# Shaping a Minibinder to the Surface of a Copper(I)-Binding Protein

The surface covered by the binder was a set of strands and neighboring loops on a copper(I)-binding protein from Oceanospirillaceae. The strands presented methionines, histidines and aliphatic side chains, bordered by glutamates and an arginine. Beside them ran a loop carrying glycine, glutamine and methionine.

Target sequence: MKRALATLTTLLLASSLQAADVDVVEPYARATAPGQMNSAAFMQLTNKGDATRLTGASSSAAEVVELHTHQHDQGVMRMRQVEAIDLPANETTTLAPGGLHIMLIGLPQPLAAGSSIELNLEFEDGDTRTLQVPVQMVMPGGMSHGNNSHNMQN

Starting design, an 89-residue helical minibinder: SREEIARYFREVRIKYYRRIFEQLQGQPPRSEEAEELIGELLKEFLRSNNRLRRQYERPGRVPTEEERRRIERFFERMIERYRRRLERL

Computed backbone of the complex, before any changes:
Amino acid sequence: MKRALATLTTLLLASSLQAADVDVVEPYARATAPGQMNSAAFMQLTNKGDATRLTGASSSAAEVVELHTHQHDQGVMRMRQVEAIDLPANETTTLAPGGLHIMLIGLPQPLAAGSSIELNLEFEDGDTRTLQVPVQMVMPGGMSHGNNSHNMQN
Amino acid sequence: SREEIARYFREVRIKYYRRIFEQLQGQPPRSEEAEELIGELLKEFLRSNNRLRRQYERPGRVPTEEERRRIERFFERMIERYRRRLERL
């Protein structure tokens, strides 16, 4: 009898994990000042699917990439590493200065305004997303062209 | 070994890069003067970390526990000096 049919294949599978149904909106990385070897990336993450989590990130632009938050402790604002950032279903989670962010530690080269870096996001279901993230200068005390404007008073 | 020495001093470098970022660098930036001062700290730190690594490469051994505590106190004092300078800005 023939067994020729069983060959298939199997490819499989691997697939594609279904990409997380998360839109990345307005990503940017902060340009570095001279001598600085660390920076951060920011974005909005709009989750249109089931609840998930951002569990990691990586980039060839940095030796170590971590997820961080600010935490108010004893009257002092401190940044602290977190293992994951929750992305609730049907919500936008904001990574912004003063809050959650992606920390870029150990930059072999400065991040110049006007350039971009590659950033890979990793989600809890094994899905990944590769971004080109523009590097922007962030001026102390000044706001320029966002929907939000802040005045430095006092 | 040299590889063990390099691994130790890389761990120190990442530890203090993270600490400087967490404790002293602002998001958003505090001022141009603060950013320059943080850059000076990072340059001084990196030079010192590299110098210490080379000192241990000559005998070819990793720092002892006592030496590691001394290295950490050295960098903690460096960071504290810059923190005080930043506070005066």

Every structure and outcome described here was computed, not measured.

In the starting model, binder helix 1 lay across the strands, helix 2 met the target loop from G35 to M37, and the binder loop between these helices passed target R30. Each round made one or more edits to the running best, and only a variant that came out ahead replaced it. Edits always refer to the binder, and target residues are labeled as such.

## Helix 1 and the strand surface

Round 1 combined F21->W, E22->D and Q27->L, and the variant came out ahead in the prediction. F21 had rested against target N38, S39, M79 and M103. W21 gave up target M79 but reached target A40 and H101, forming a hydrogen bond to the histidine. Tryptophan offers a broader ring and an NH donor, which plausibly suited this partly polar patch.

D22 hydrogen-bonded to target H68, where E22 had only made packing contact, while L27 held target R30 through a backbone hydrogen bond and lost contact with target P97. No single edit could be credited, and all three were carried forward.

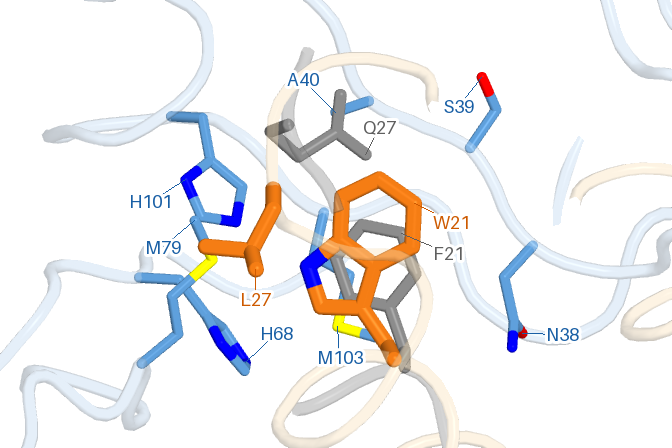
F21->W and Q27->L, with old side chains in gray, new ones in orange and target residues, including A40, M79, H101 and M103, in blue. Each close-up shows one of several predicted models, with close polar atoms joined by dashes; the text goes by what most predictions agree on, which may be fewer bonds.

## Helix 2, the connecting loop and nearby positions

In round 2, E36->R was computed to be strongly unfavorable. Neither side chain made a lasting contact with the target, so direct interactions did not explain the result. Elsewhere, I14 lost target I105, R18 lost target H68, and E35 lost its backbone hydrogen bond to target Q36, suggesting an indirect effect of the charge reversal.

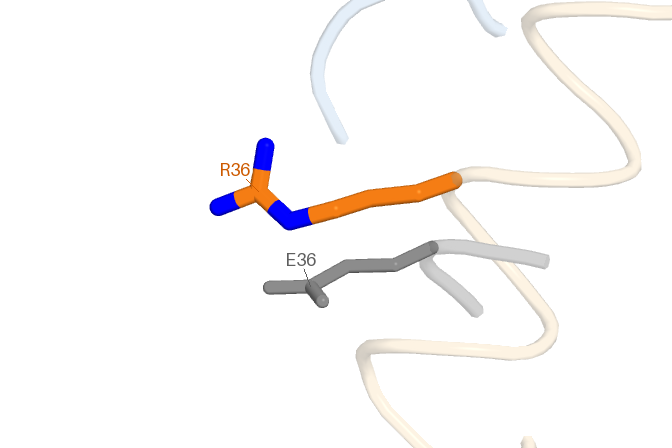
E36->R, with no target residue near enough to be drawn.

Round 3 tried P28->K, which came out far behind in the prediction. P28 had sat against target P97 and G141, whereas the lysine variant could not be placed reliably on the target. Proline restricts the backbone, so replacing it may have loosened the connecting loop.

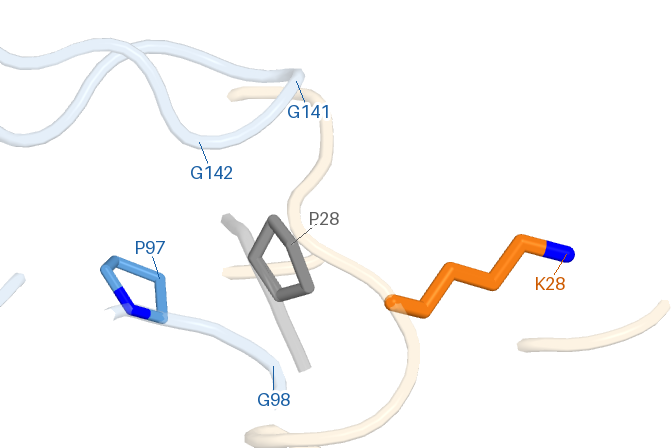
P28->K, laid onto the earlier design's pose near target P97, G98 and G141.

Together, R18->M, L42->A and L46->V put round 4 far behind in the prediction. R18 had formed a salt bridge with target E66, L42 had leaned on target Q36 and M37, and L46 had grazed target M37. No dependable binding arrangement emerged. Losing the charge pair, shrinking the leucines, or both could have been responsible.

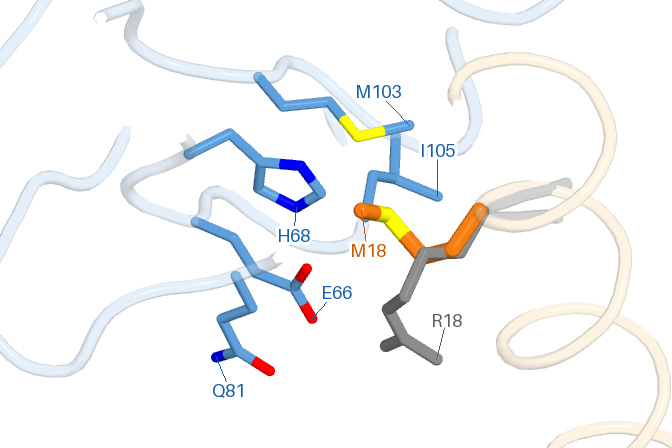
R18->M, superimposed on the earlier pose beside target E66, H68 and I105.

Round 5 brought L27->R, R30->K and L46->Y, a set computed to be highly unfavorable. Previously, L27 had made a backbone hydrogen bond to target R30, while the binder's own R30 and L46 had only brushed target P140 and M37, respectively. The variant's placement was uncertain, and those sparse contacts did not reveal which edit mattered.

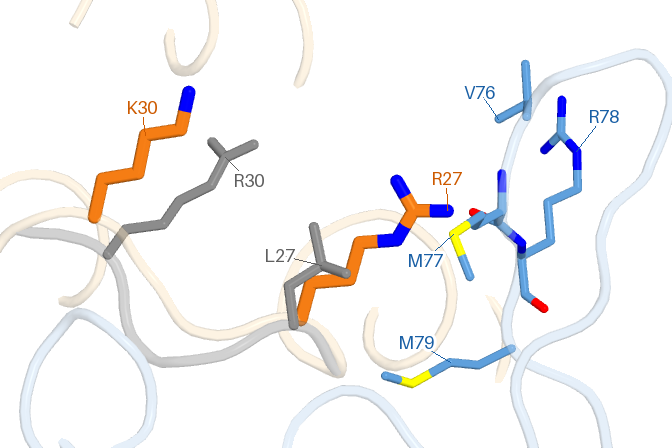
L27->R and R30->K, overlaid on the earlier pose with target V76, M77, R78 and M79.

Round 6 restored the starting residue with L27->Q and came out ahead in the prediction. The backbone hydrogen bond to target R30 persisted. Elsewhere, Q25 gained contact with target N38 and L42 lost target M37. A polar amide may have suited this loop position better than leucine, although the contacts gave no clear reason. Q27 joined W21 and D22 in the running best, which suggested that round 1 had advanced despite its leucine.

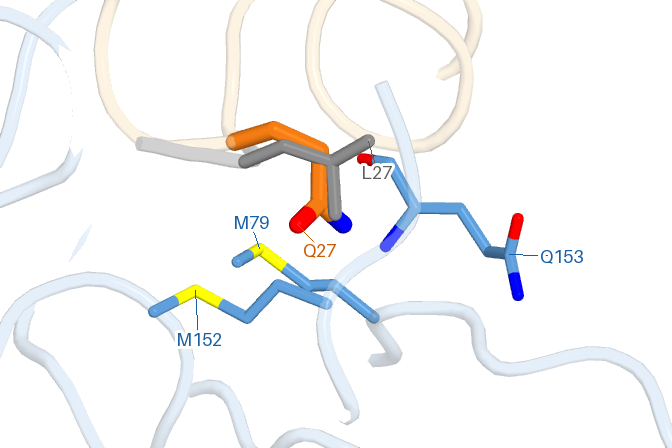
L27->Q, shown with target M79, M152 and Q153.

S31->Y, in round 7, was computed to be very unfavorable. Serine had made only glancing contact with target P140, and the tyrosine variant found no convincing position on the target. A bulky ring may have been hard to accommodate where the binder and target loops approached each other.

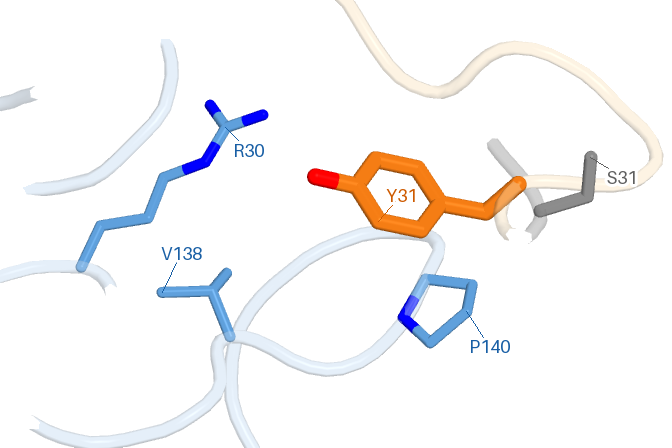
S31->Y, placed on the earlier pose near target R30, V138 and P140.

Round 8 changed helix 2 with E35->I, I38->Q and L42->N, and came out far behind in the prediction. E35 had made a salt bridge to target R30 and hydrogen bonds to target Q36. I35, with no polar side-chain group, instead rested on target A33 and P34. Q38 remained marginal, and N42 met target G35 and M37 in place of Q36.

The whole binder shifted, W21 lost target H101, and a salt bridge from R10 to target E63 disappeared. Removing the E35 network was a plausible cause, though the edits were not separated.

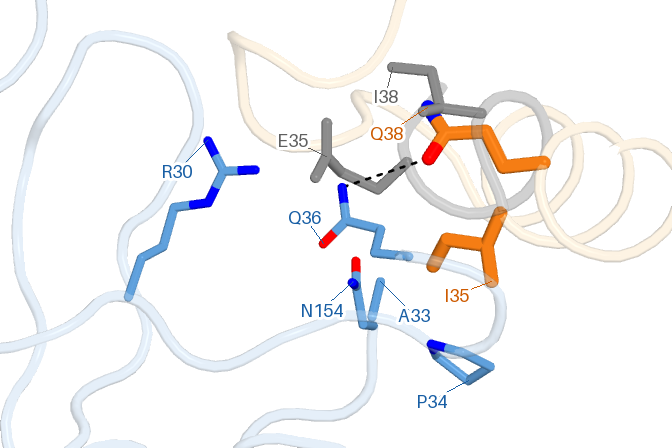
E35->I and I38->Q, with target R30, A33, P34 and Q36.

The prediction put P29->Y behind in round 9. Proline had nestled against target R30 and V138, whereas tyrosine lay against target P140, and Q27 lost its backbone hydrogen bond to target R30. The compact proline ring probably held this stretch of loop in a better position.

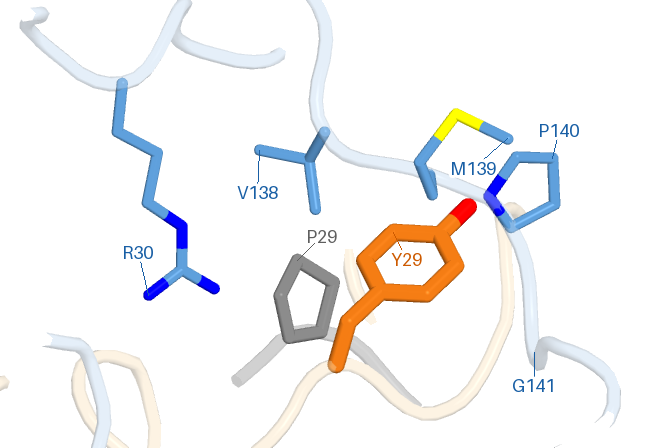
P29->Y, among target R30, V138, M139 and P140.

## The charged borders

Round 10 introduced R10->M, computed to be strongly unfavorable. In the running best, R10 had paired with target E63. Methionine is long and flexible but uncharged, and the variant had no well-defined placement. The result suggested that positive charge helped to seat this end of helix 1.

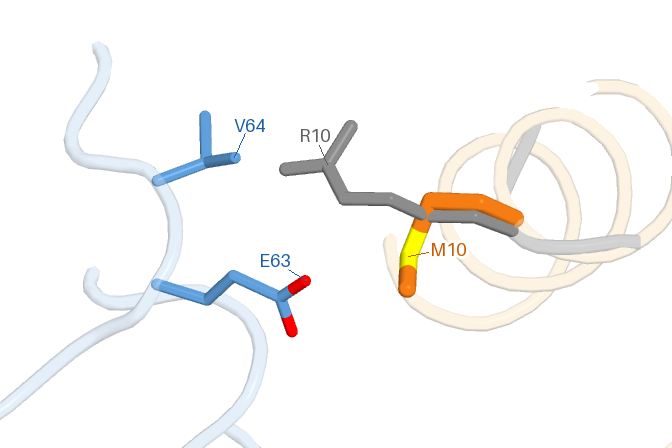
R10->M, laid onto the earlier pose beside target E63 and V64.

With Q27->E, R30->E and M78->L, round 11 came out behind in the prediction. Position 27 left target R30 for target F42 and M79, and its backbone hydrogen-bonded to that of target G98. Binder position 30 exchanged contact with target N154 for a light touch on target G141, while position 78 in helix 3 had no stable contact before or after. The bridge from R10 to target E63 was also lost. Added negative charge may have redirected the loop, but no edit was isolated.

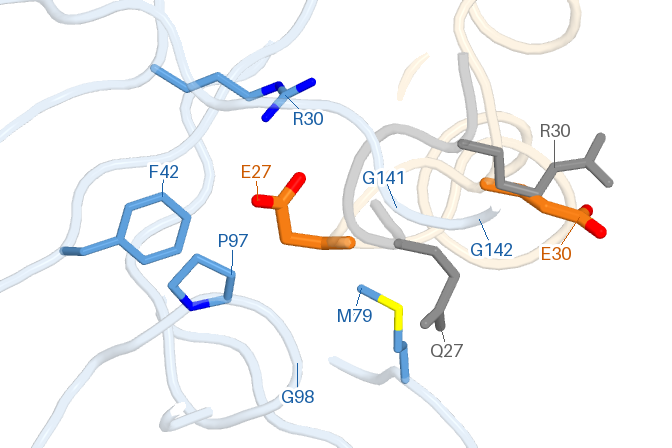
Q27->E and R30->E, with target R30, F42, M79, G98 and G141.

In round 12, E35->R came out far behind in the prediction. The acid that had engaged target R30 and Q36 was gone, and the complex could no longer be modelled with confidence. Repulsion between the new arginine and target R30 was a likely contributor. Read alongside round 8, this pointed to a need for the carboxylate itself.

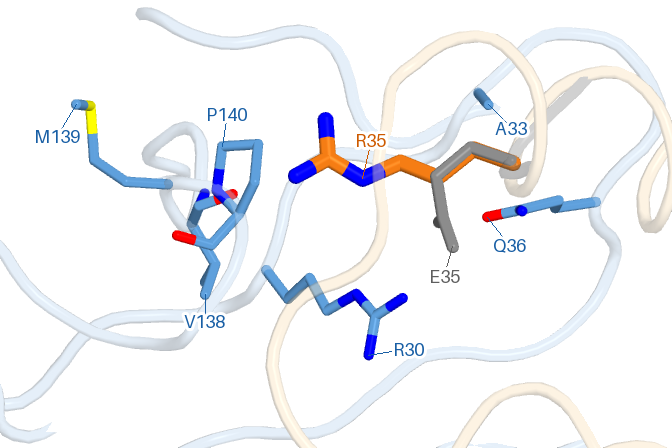
E35->R, superimposed on the earlier pose near target R30, A33 and Q36.

R10->E was computed to be highly unfavorable in round 13. It put an acid where arginine had bridged to target E63, and no reliable arrangement resulted. Like charges may have repelled, but because neutral methionine had also fared badly, loss of the salt bridge was the simpler shared explanation.

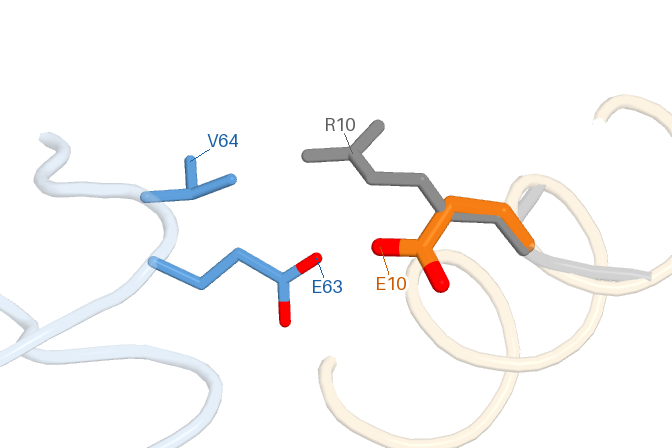
R10->E, overlaid on the earlier pose with target E63 and V64.

## The central patch and its flanking loops

Round 14 tested W21->H, which came out far behind in the prediction. Tryptophan had spanned target N38, S39, A40, H101 and M103, while histidine reached only target M79 and M103. The hydrogen bond to target H101 vanished, and Q25 lost interactions with target R30, Q36 and N38. Although aromatic and able to donate a hydrogen bond, histidine appeared too small for the patch.

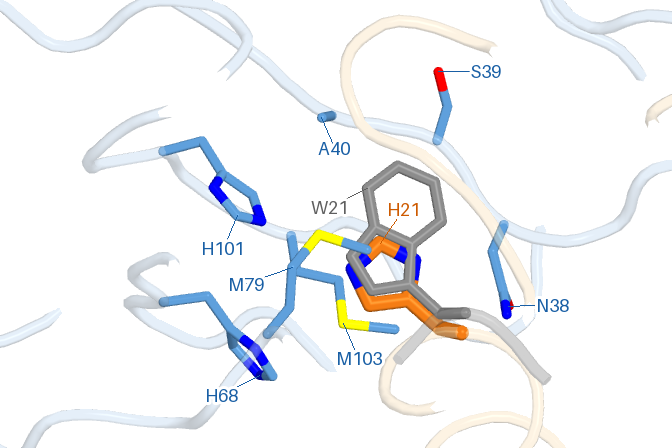
W21->H, facing target N38, S39, A40, M79, H101 and M103.

In round 15, binder R30->Y was computed to be very unfavorable. The arginine had lain against N154, the target's last residue, and the tyrosine variant could not be positioned with any certainty. So peripheral a contact did not readily explain so large an effect.

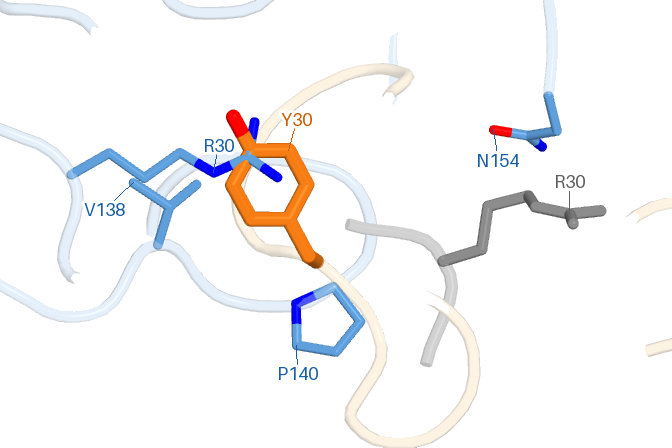
Binder R30->Y, placed on the earlier pose near target R30, V138, P140 and N154.

Round 16 tested L42->Y, which came out ahead in the prediction. Leucine had contacted only target Q36. Tyrosine stretched along target G35, Q36, M37 and N38 and hydrogen-bonded to that asparagine. Y17 and Q25 gave up some contact with target N38, while P29 gained target M139. A flat ring tipped with a hydroxyl probably suited a segment offering both packing surface and polar partners. Y42 entered the running best.

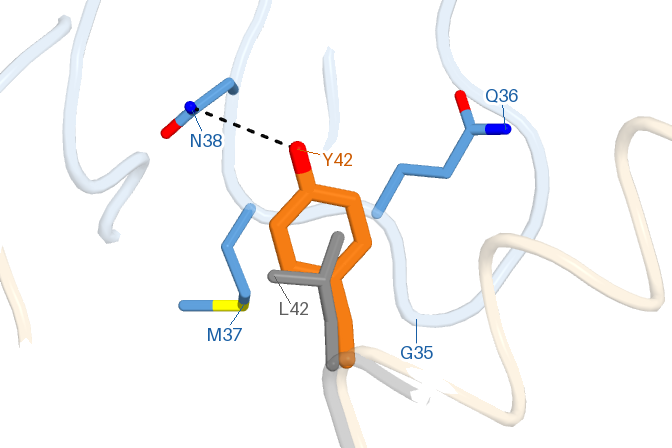
L42->Y, alongside target G35, Q36, M37 and N38.

W21->Q left round 17 far behind in the prediction. Like histidine, glutamine touched only target M79 and M103, abandoning target N38, S39, A40 and H101. Q27 picked up interactions with target R30, A40 and G98, but Y17 lost target I105 and Y42 lost target G35. Hydrogen-bonding ability again seemed insufficient without the broad indole ring.

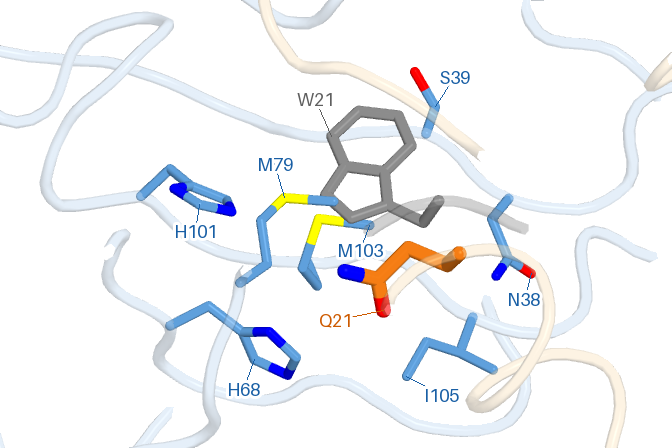
W21->Q, with target N38, S39, M79, H101 and M103.

Round 18 made the edit Y17->P, computed to be strongly unfavorable. Y17 had covered target M37, I105 and G106 and made a backbone hydrogen bond with target N38. The variant gave no trustworthy placement. Proline removes the aromatic ring and lacks the backbone NH that a helix uses, so lost packing and a distorted helix 1 were both possible causes.

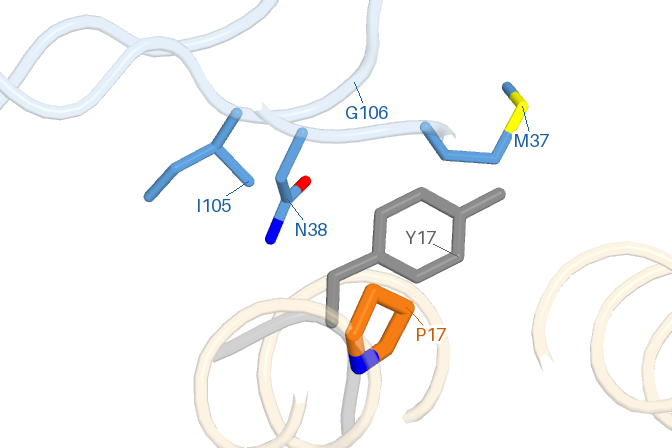
Y17->P, laid onto the earlier pose beside target M37, N38, I105 and G106.

## The interface as a whole

The overall best was the design from round 16, which differed from the start by F21->W, E22->D and L42->Y. It came out far ahead of the start in the prediction, and its interface was modelled with confidence.

Final sequence: SREEIARYFREVRIKYYRRIWDQLQGQPPRSEEAEELIGELYKEFLRSNNRLRRQYERPGRVPTEEERRRIERFFERMIERYRRRLERL

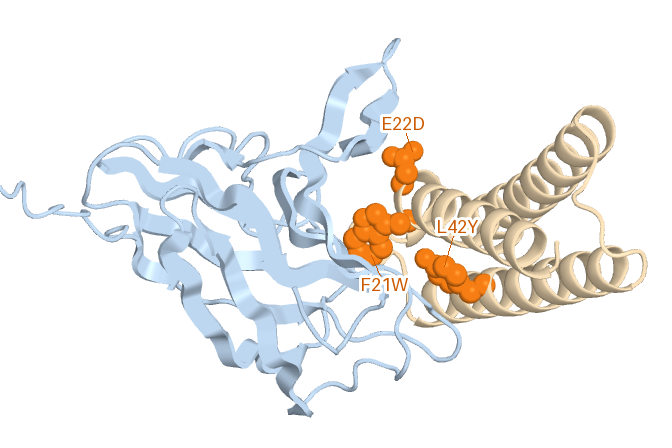
The final complex, with the target in pale blue, the binder in pale orange and side chains that differ from the start as orange spheres.

The predictions favored large aromatic side chains with polar groups at the center of the interface. W21 covered the patch around target H101 and M103, Y42 followed target G35 through N38, and Y17 lay on target M37 and I105. Beside them, I14 supplied hydrophobic contact with target V64 and I105, although it was never varied.

At the borders, the predictions favored complementary charges: an acid at binder position 35 for target R30, and arginine at position 10, near target E63. R13 and R18 bridged to target E63 and E66, respectively, but neither was tested alone, nor was D22. In the connecting loop, the preferred residues were glutamine at 27, prolines at 28 and 29, arginine at 30 and a small serine at 31.

The edits to avoid, by the same predictions, were smaller polar residues at 21, proline at 17, removal or reversal of the charges at 10 and 35, and bulky replacements for the loop's prolines or serine. Reversing the charge at binder position 36 was also costly, even though that residue had no lasting contact with the target.